# Editing a minibinder against a Megasphaera WH2 domain-containing protein

The surface this binder covers joins a helical stretch, rich in leucine, isoleucine and glutamate, to neighbouring loops and strands and the start of the target chain. It offers greasy side chains, charges and exposed backbone. The target is a WH2 domain-containing protein from Megasphaera, possibly just one domain of it. All structures and binding effects here come from computation, not experiment.

Target sequence: MSYRTVLALNFDAERLRLLKHVSLISKAAVRAVTEEEKDETVGKLLGLSEDEIKEIAALAQESEEGVAIPEDAKPVTKEAIVLCGFDRSAAGELLEAIKRGKLKHVPLKAMLTPNNISWTLRTVLYELNEEHEQFKKMGSK

Starting binder, 66 residues: PSEEETMAMIERFHELEALLPKLAAEMEKMKGSKSRAAQDLRLLYLNSLVEKVRLKNRLEEIRRAQ

Here is the predicted structure of the unmutated complex.
Amino acid sequence: MSYRTVLALNFDAERLRLLKHVSLISKAAVRAVTEEEKDETVGKLLGLSEDEIKEIAALAQESEEGVAIPEDAKPVTKEAIVLCGFDRSAAGELLEAIKRGKLKHVPLKAMLTPNNISWTLRTVLYELNEEHEQFKKMGSK
Amino acid sequence: PSEEETMAMIERFHELEALLPKLAAEMEKMKGSKSRAAQDLRLLYLNSLVEKVRLKNRLEEIRRAQ
Repeated sequence: MSYRTVLALNFDAERLRLLKHVSLISKAAVRAVTEEEKDETVGKLLGLSEDEIKEIAALAQESEEGVAIPEDAKPVTKEAIVLCGFDRSAAGELLEAIKRGKLKHVPLKAMLTPNNISWTLRTVLYELNEEHEQFKKMGSK
Repeated sequence: PSEEETMAMIERFHELEALLPKLAAEMEKMKGSKSRAAQDLRLLYLNSLVEKVRLKNRLEEIRRAQ
């Protein structure tokens, strides 16, 4: 059983199948996150207890609370992956395989961190989308 | 899972049990540091802890299925 997990958000069935195939290079299992599961924390989806989540979150260098999602925020529908159990080298290898394969691109990507393990997946999606939109605006200058 | 696969899971679990205190000690030496080495160490600790928990849960599932 692989202990690397790719949490997959907003993938349709065909794209999920492709993600499962490419993730074999990293010996990673793909877990499709349901709409309801977006309100669970990353750590909870990985099977961690609340105490374990708190222990890991305490490793964060800065106290960084996720921004409260505005009531009028549009749902994020972009594909997203959260890489759990990956070091930087393994993450780079997977992302390169995605680029070279049939998936080509996944717009929102994060690694599991002490900062985000206690966030809900909905918060992770919102923050990643905000970063994505900021990069696009910077490029328009 | 095969008997060999189960034994490998148990061995890995014990490796992680021995590793985590050593990583915690190294992290204490780098407490407060924002260096890449400190960040890599914290990532390794996080990944090791998650792996250990998931191995424990998997081994419990295997025992229950028998």

The binder meets this surface mainly through its second helix. Each trial edits the running best, initially the starting design, and is compared with it. Edited residues always belong to the binder.

## Trial 1: L46Y, L55N and N57V

On the second helix, Leu46 rests against target Leu112 and Thr113, Leu55 against target Tyr3, and Asn57 grazes target Gly47. The predicted effect is strongly negative. Tyr46 reaches more of the target and hydrogen-bonds to its Leu112 backbone, but Asn55 loses Tyr3 and Val57 only brushes target Leu46. No single edit can be blamed, though extra contacts evidently guarantee nothing.

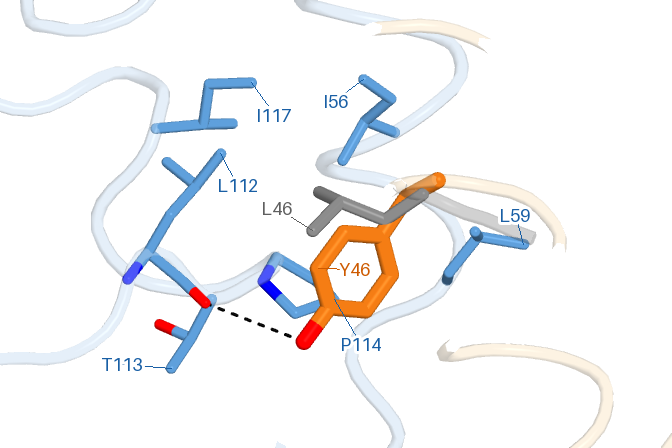
L46Y amid target Ile56, Leu59 and Leu112 to Pro114, with the old side chain gray, the new one orange and target residues blue. Only one of the repeated predictions is pictured each time, with dashes for its possible hydrogen bonds; the discussion ignores those that don't recur across predictions.

## Trial 2: N47Q

Asn47 lies against target Gly85 and hydrogen-bonds to the backbone of target Phe86. This edit has a large negative predicted effect. Gln47 merely skims Phe86, and binder Arg36 loses its packing with target Arg88. Glutamine keeps the amide but adds a carbon, probably overshooting a backbone partner that cannot easily move to meet it.

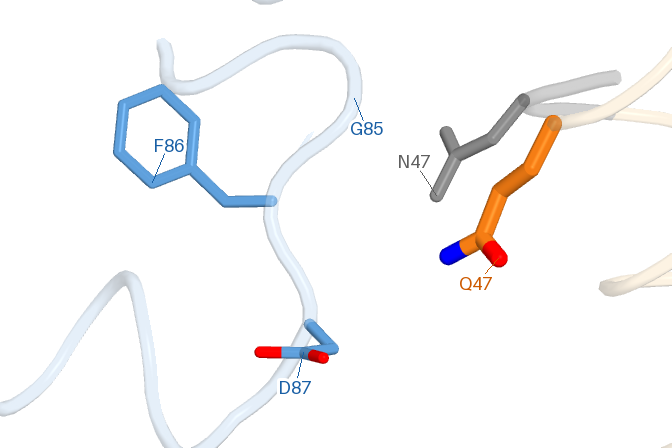
N47Q beside target Gly85, Phe86 and Asp87.

## Trial 3: E51Q

Glu51 leans on target Tyr3. Removing its charge has a neutral predicted effect. Gln51 keeps the contact, suggesting that the negative charge matters little here.

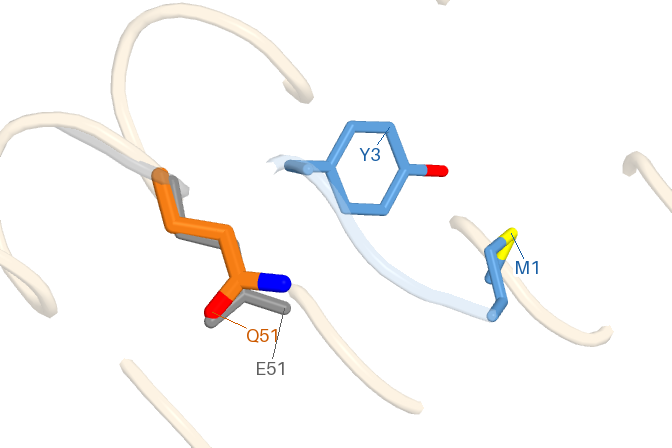
E51Q near target Met1 and Tyr3.

## Trial 4: K34H

Lys34, in the binder's loop, forms a salt bridge with target Glu62. The predicted effect is neutral. His34 finds no lasting partner, so the bridge seems dispensable, as exposed ion pairs competing with water often are.

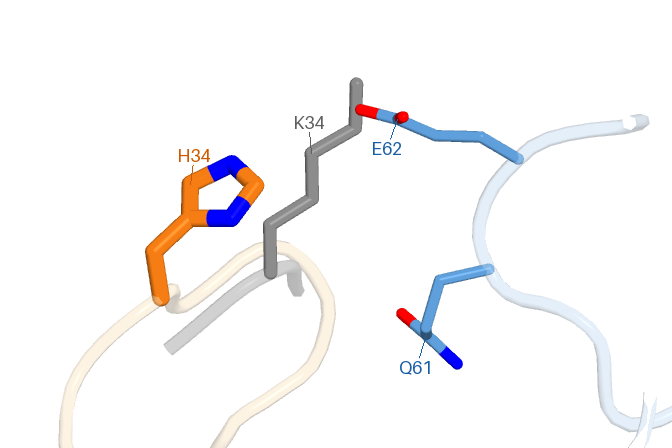
K34H near target Gln61 and Glu62.

## Trial 5: S33A

Ser33, also in the loop, has no regular contact with the target. Again the predicted effect is neutral. Ala33 is equally unengaged, which probably explains the indifference.

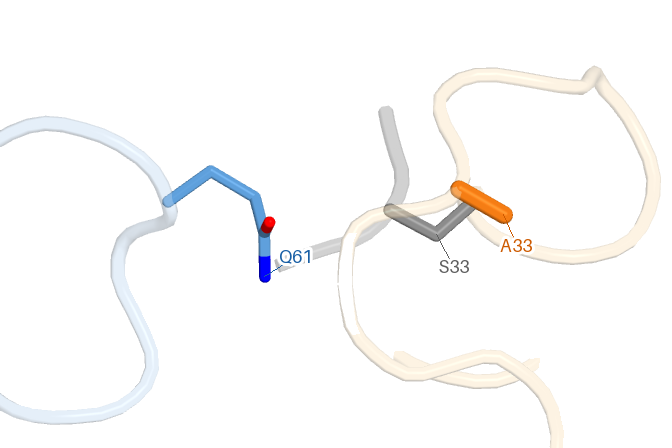
S33A with target Gln61.

## Trial 6: S33K, N47Y and L55R

These edits replace the unengaged Ser33, Asn47 with its bond to target Phe86, and Leu55 beside target Tyr3. Together, their predicted effect is strongly negative. Lys33 grazes target Gln61 and Arg55 retains Tyr3. Tyr47 covers target Gly85, Phe86 and Leu112, bonding to the Leu112 backbone instead. Losing the Phe86 bond is a plausible cause, echoing trial 2, but it is not isolated here.

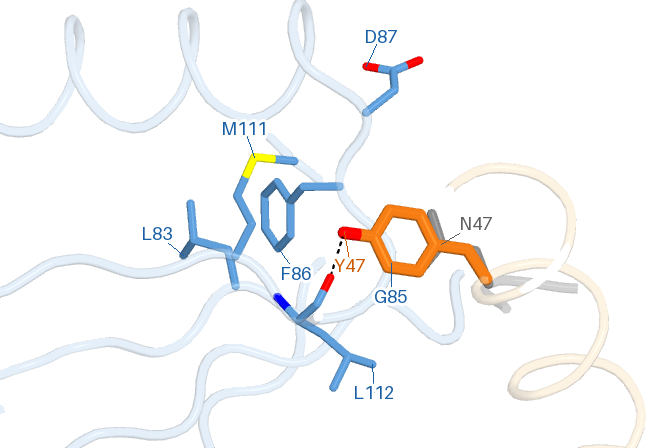
N47Y among target Gly85, Phe86, Met111 and Leu112.

## Trial 7: D40Y

Asp40, early in the second helix, makes a salt bridge with target Arg88. The predicted effect is negative. Tyr40 holds no target residue, binder Arg36 leaves Arg88, and Asn47 loses its backbone bond, despite some added packing along the target's helical stretch. The bridge probably helps seat this end of the binder.

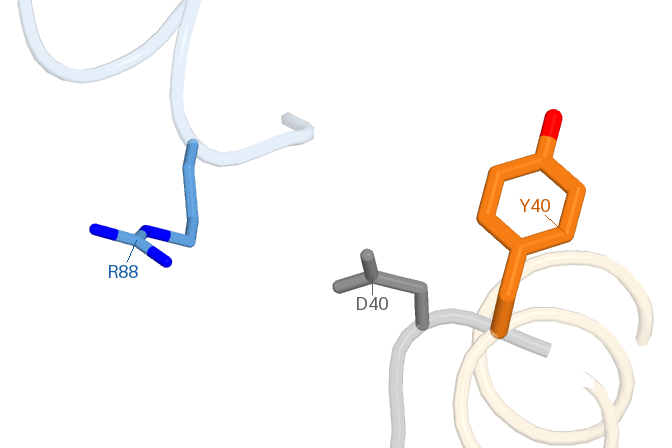
D40Y with target Arg88.

## Trial 8: R42T

Arg42, on the same helix, lies against target Gln61. The predicted effect is positive, and R42T enters the running best. Thr42 only brushes target Leu59 and Pro114, while binder Leu49 gains contact with target Glu55. These small shifts do not clearly explain the gain.

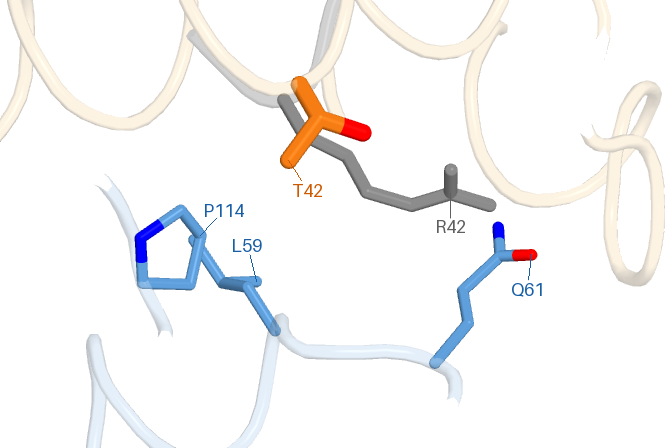
R42T near target Leu59, Gln61 and Pro114.

## Trial 9: V50I

Val50 sits midway along the interface against target Leu48. Adding one carbon has a negative predicted effect. Ile50 contacts target Leu112 instead. Although the surroundings are hydrophobic, they may leave little room for a larger side chain.

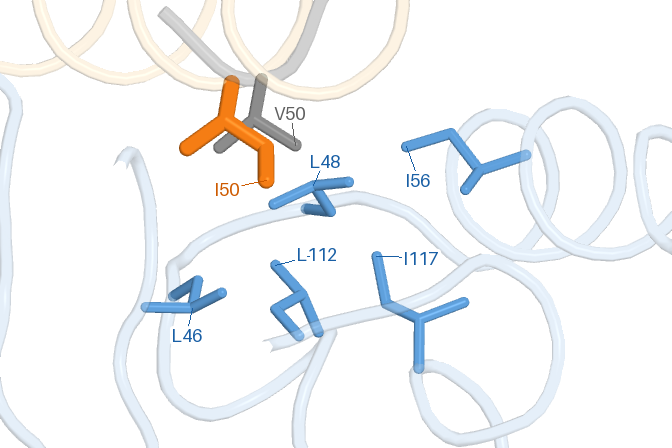
V50I among target Leu46, Leu48, Ile56 and Leu112.

## Trial 10: E51D

This edit shortens Glu51, the neighbour of target Tyr3, while keeping its charge. The predicted effect is negative. Asp51 still touches Tyr3, so the contacts give no explanation. Aspartate's shorter reach or poorer helix-forming tendency could be responsible.

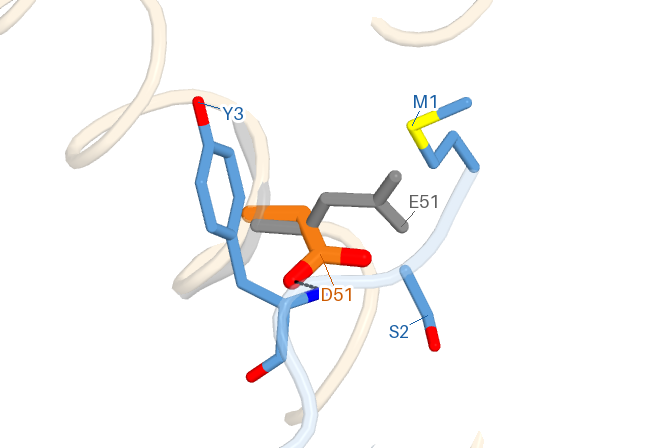
E51D beside target Met1, Ser2 and Tyr3.

## Trial 11: R36F, V50W and E51K

Arg36 lies against target Arg88 despite their shared charge, Val50 touches target Leu48, and Glu51 touches target Tyr3. The combination has a large negative predicted effect. Phe36 hardly reaches Arg88, and Lys51 keeps Tyr3. Trp50 meets target Leu46 and Leu48 and bonds to the Tyr3 backbone, but binder Arg54 and Asn57 lose bonds to the backbone of target Leu46 and Gly47. Crowding by tryptophan would fit trial 9, though the other edits may contribute.

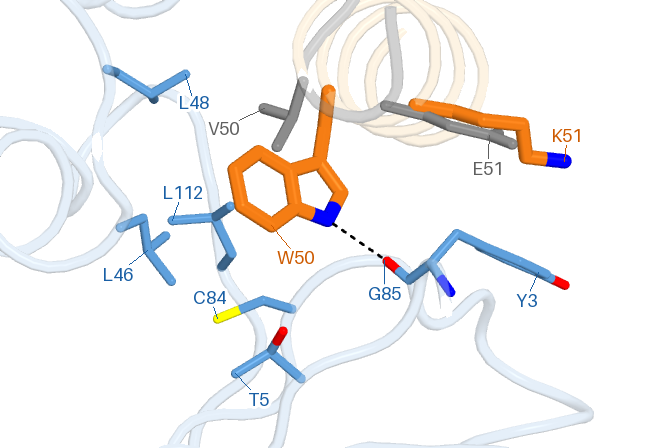
V50W and E51K near target Tyr3, Thr5, Leu46 and Leu48.

## Trial 12: E51Y

Here an aromatic ring replaces Glu51 beside target Tyr3. The predicted effect is neutral, so glutamate stays. Tyr51 touches both Tyr3 and target Met1, but covering more of this possibly mobile chain end seems to earn little.

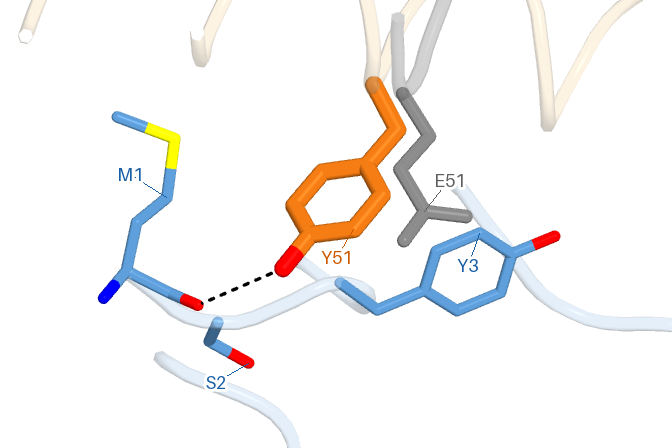
E51Y beside target Met1, Ser2 and Tyr3.

## Trial 13: L43I

Leu43 rests on target Asp87 and Met111. Moving the side chain's branch point has a neutral predicted effect. Ile43 makes lighter contacts spread over these and nearby target residues, so the site seems to accept either hydrophobic shape.

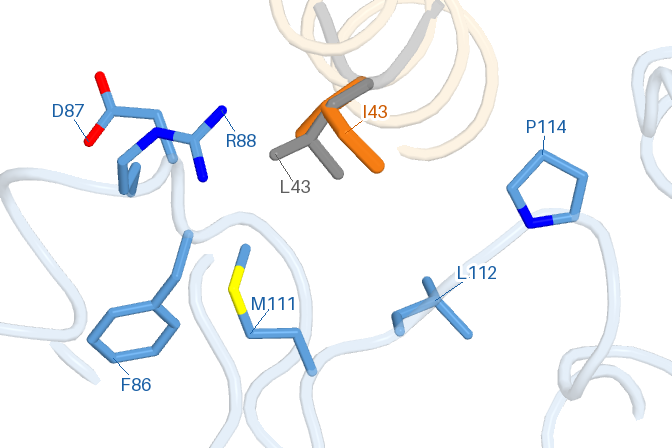
L43I among target Phe86, Asp87, Met111, Leu112 and Pro114.

## Trial 14: V53Y

Val53 touches target Leu48 and Glu52. The predicted effect is positive, and Tyr53 is carried forward. It lies along target Glu52 and Glu55 and hydrogen-bonds to Glu55. Binder Asn57 gains a bond to Glu52, while the Lys34 bridge disappears. Tyrosine probably suits these glutamates because its ring covers their carbon stems and its hydroxyl reaches a carboxylate.

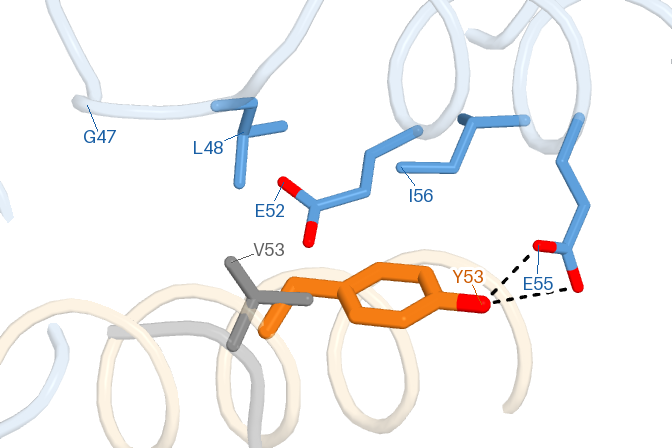
V53Y beside target Leu48, Glu52, Glu55 and Ile56.

## Trial 15: Y53D

Aspartate now replaces Tyr53, which contacts target Glu52 and bonds to Glu55. The predicted effect is strongly negative. Asp53 touches target Leu48 and brings its charge close to Glu52. The binder shifts, and its Leu43 loses target Asp87 and Met111. Repulsion and the missing ring probably both contribute.

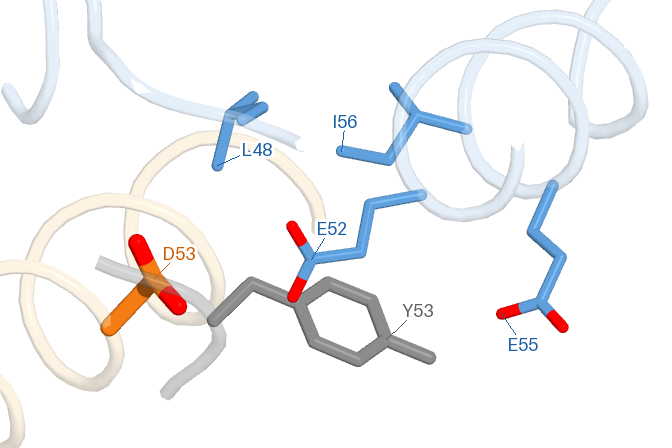
Y53D near target Leu48, Glu52 and Glu55.

## Trial 16: E5Q

Glu5, on the first helix, has no persistent target partner. The predicted effect is neutral. Gln5 has none either, as expected away from the interface.

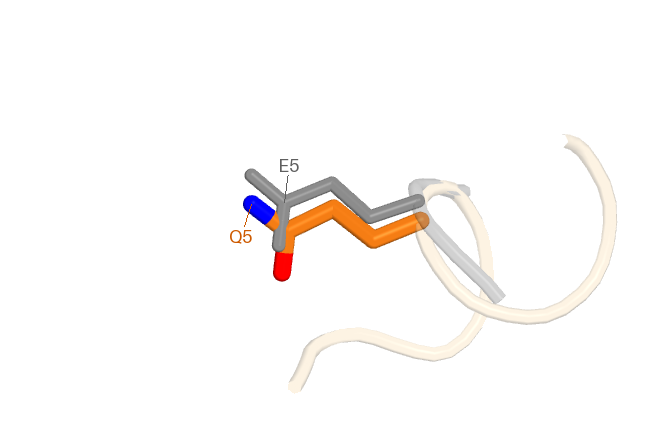
E5Q, with no target residue close enough to draw.

## Trial 17: L46F

Binder Leu46 nestles against target Leu112, Thr113 and Pro114. Enlarging it has a neutral predicted effect, and leucine stays. Phe46 keeps these partners and adds target Ile56, while binder Val50 trades target Leu48 for Ile56. A ring apparently fits, so ring bulk alone is unlikely to explain trial 1.

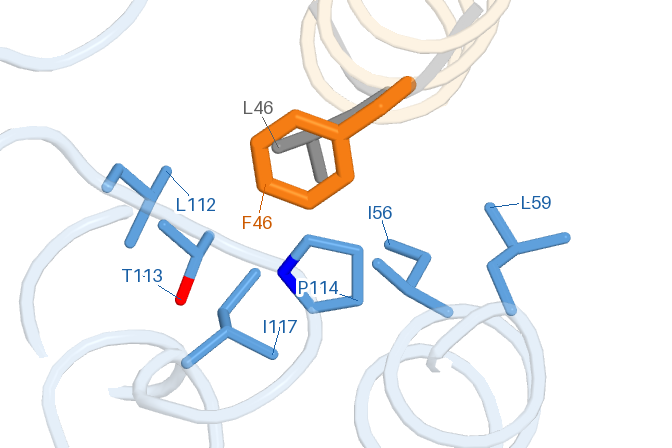
L46F amid target Ile56, Leu59 and Leu112 to Pro114.

## Trial 18: T42R, V50T and R63A

Thr42 and Arg63, near the binder's end, have no consistent target contacts in the running best, while Val50 touches target Leu48. The predicted effect is positive, and all three edits are kept. Arg42 regains target Gln61, Ala63 stays clear, and Thr50 lightly touches target Leu46, Leu48, Ile56, Leu112 and Ile117. Threonine preserves valine's compact shape, but the contacts do not explain the gain and no edit can claim it. The reversal of trial 8 cautions against assuming position 42 needs threonine.

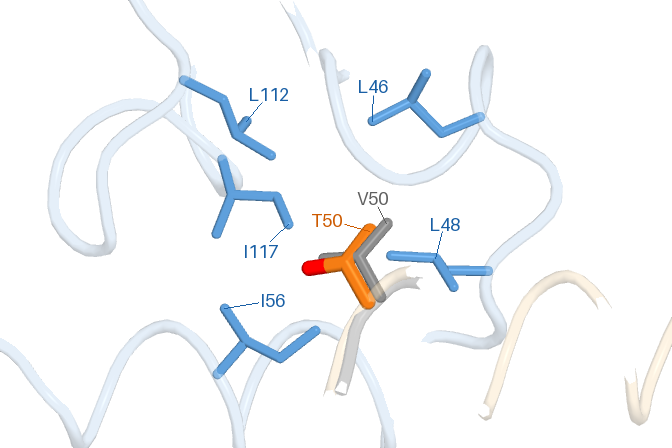
V50T among target Leu46, Leu48, Ile56, Leu112 and Ile117.

## Trial 19: N47P, Y53F and R54V

Asn47 bonds to the target's Phe86 backbone, Tyr53 to its Glu55, and Arg54 to its Thr5 and the backbone of its Tyr3 and Leu46. The predicted effect is large and negative. Pro47 and Phe53 still lie against the target and Val54 grazes it, but all those hydrogen bonds vanish. Binder Asp40 and Leu43 lose their partners too, although the first helix gains contacts. Lost bonds and proline's strain on the helix are likely causes that cannot be separated.

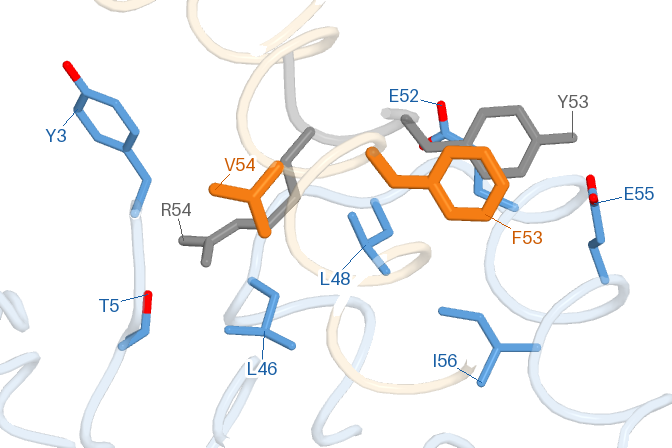
Y53F and R54V near target Tyr3, Thr5, Leu46, Glu52 and Glu55.

## The resulting design

The overall best comes from trial 18 and differs from the start by V50T, V53Y and R63A. Its predicted binding is much better than the starting design's, and its interface is modelled with confidence.

Final sequence: PSEEETMAMIERFHELEALLPKLAAEMEKMKGSKSRAAQDLRLLYLNSLTEKYRLKNRLEEIARAQ

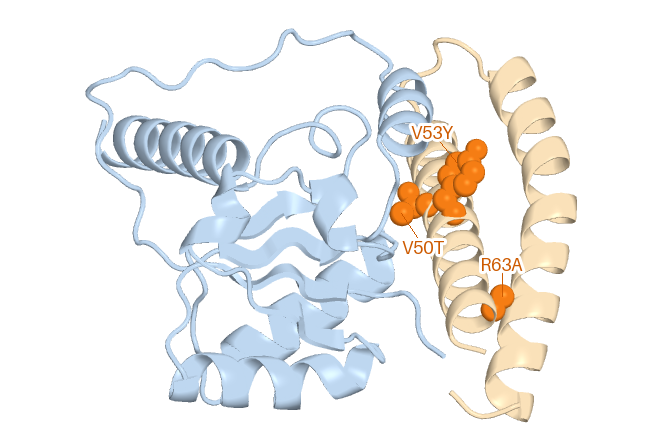
The final complex, with the target pale blue, the binder pale orange and side chains that differ from the start as orange spheres.

## What this target wants from a binder

The predictions favor a helix with well-placed polar anchors. Binder position 40 favors aspartate facing target Arg88, position 47 asparagine reaching the target's Phe86 backbone, and position 53 tyrosine along target Glu52 and Glu55. Binder Arg54 bonds to target Tyr3, Thr5 and Leu46, though it was never edited alone. Binder Lys56 and Asn57 also engage target Glu52.

Between these anchors, the predictions favor hydrophobic side chains: leucine or isoleucine at binder position 43, and leucine or phenylalanine at 46. The unedited binder Tyr45 and Leu49 cover target Leu59 and Ile56. Binder position 50 does best compact, as valine or threonine, while 51 accepts glutamate, glutamine or tyrosine. Positions 5, 33 and 34 tolerate the single edits tried.

The predictions argue against lengthening binder Asn47, enlarging position 50, shortening 51 to aspartate, giving up the bridge to target Arg88, or placing an acid at 53 beside the target's glutamates.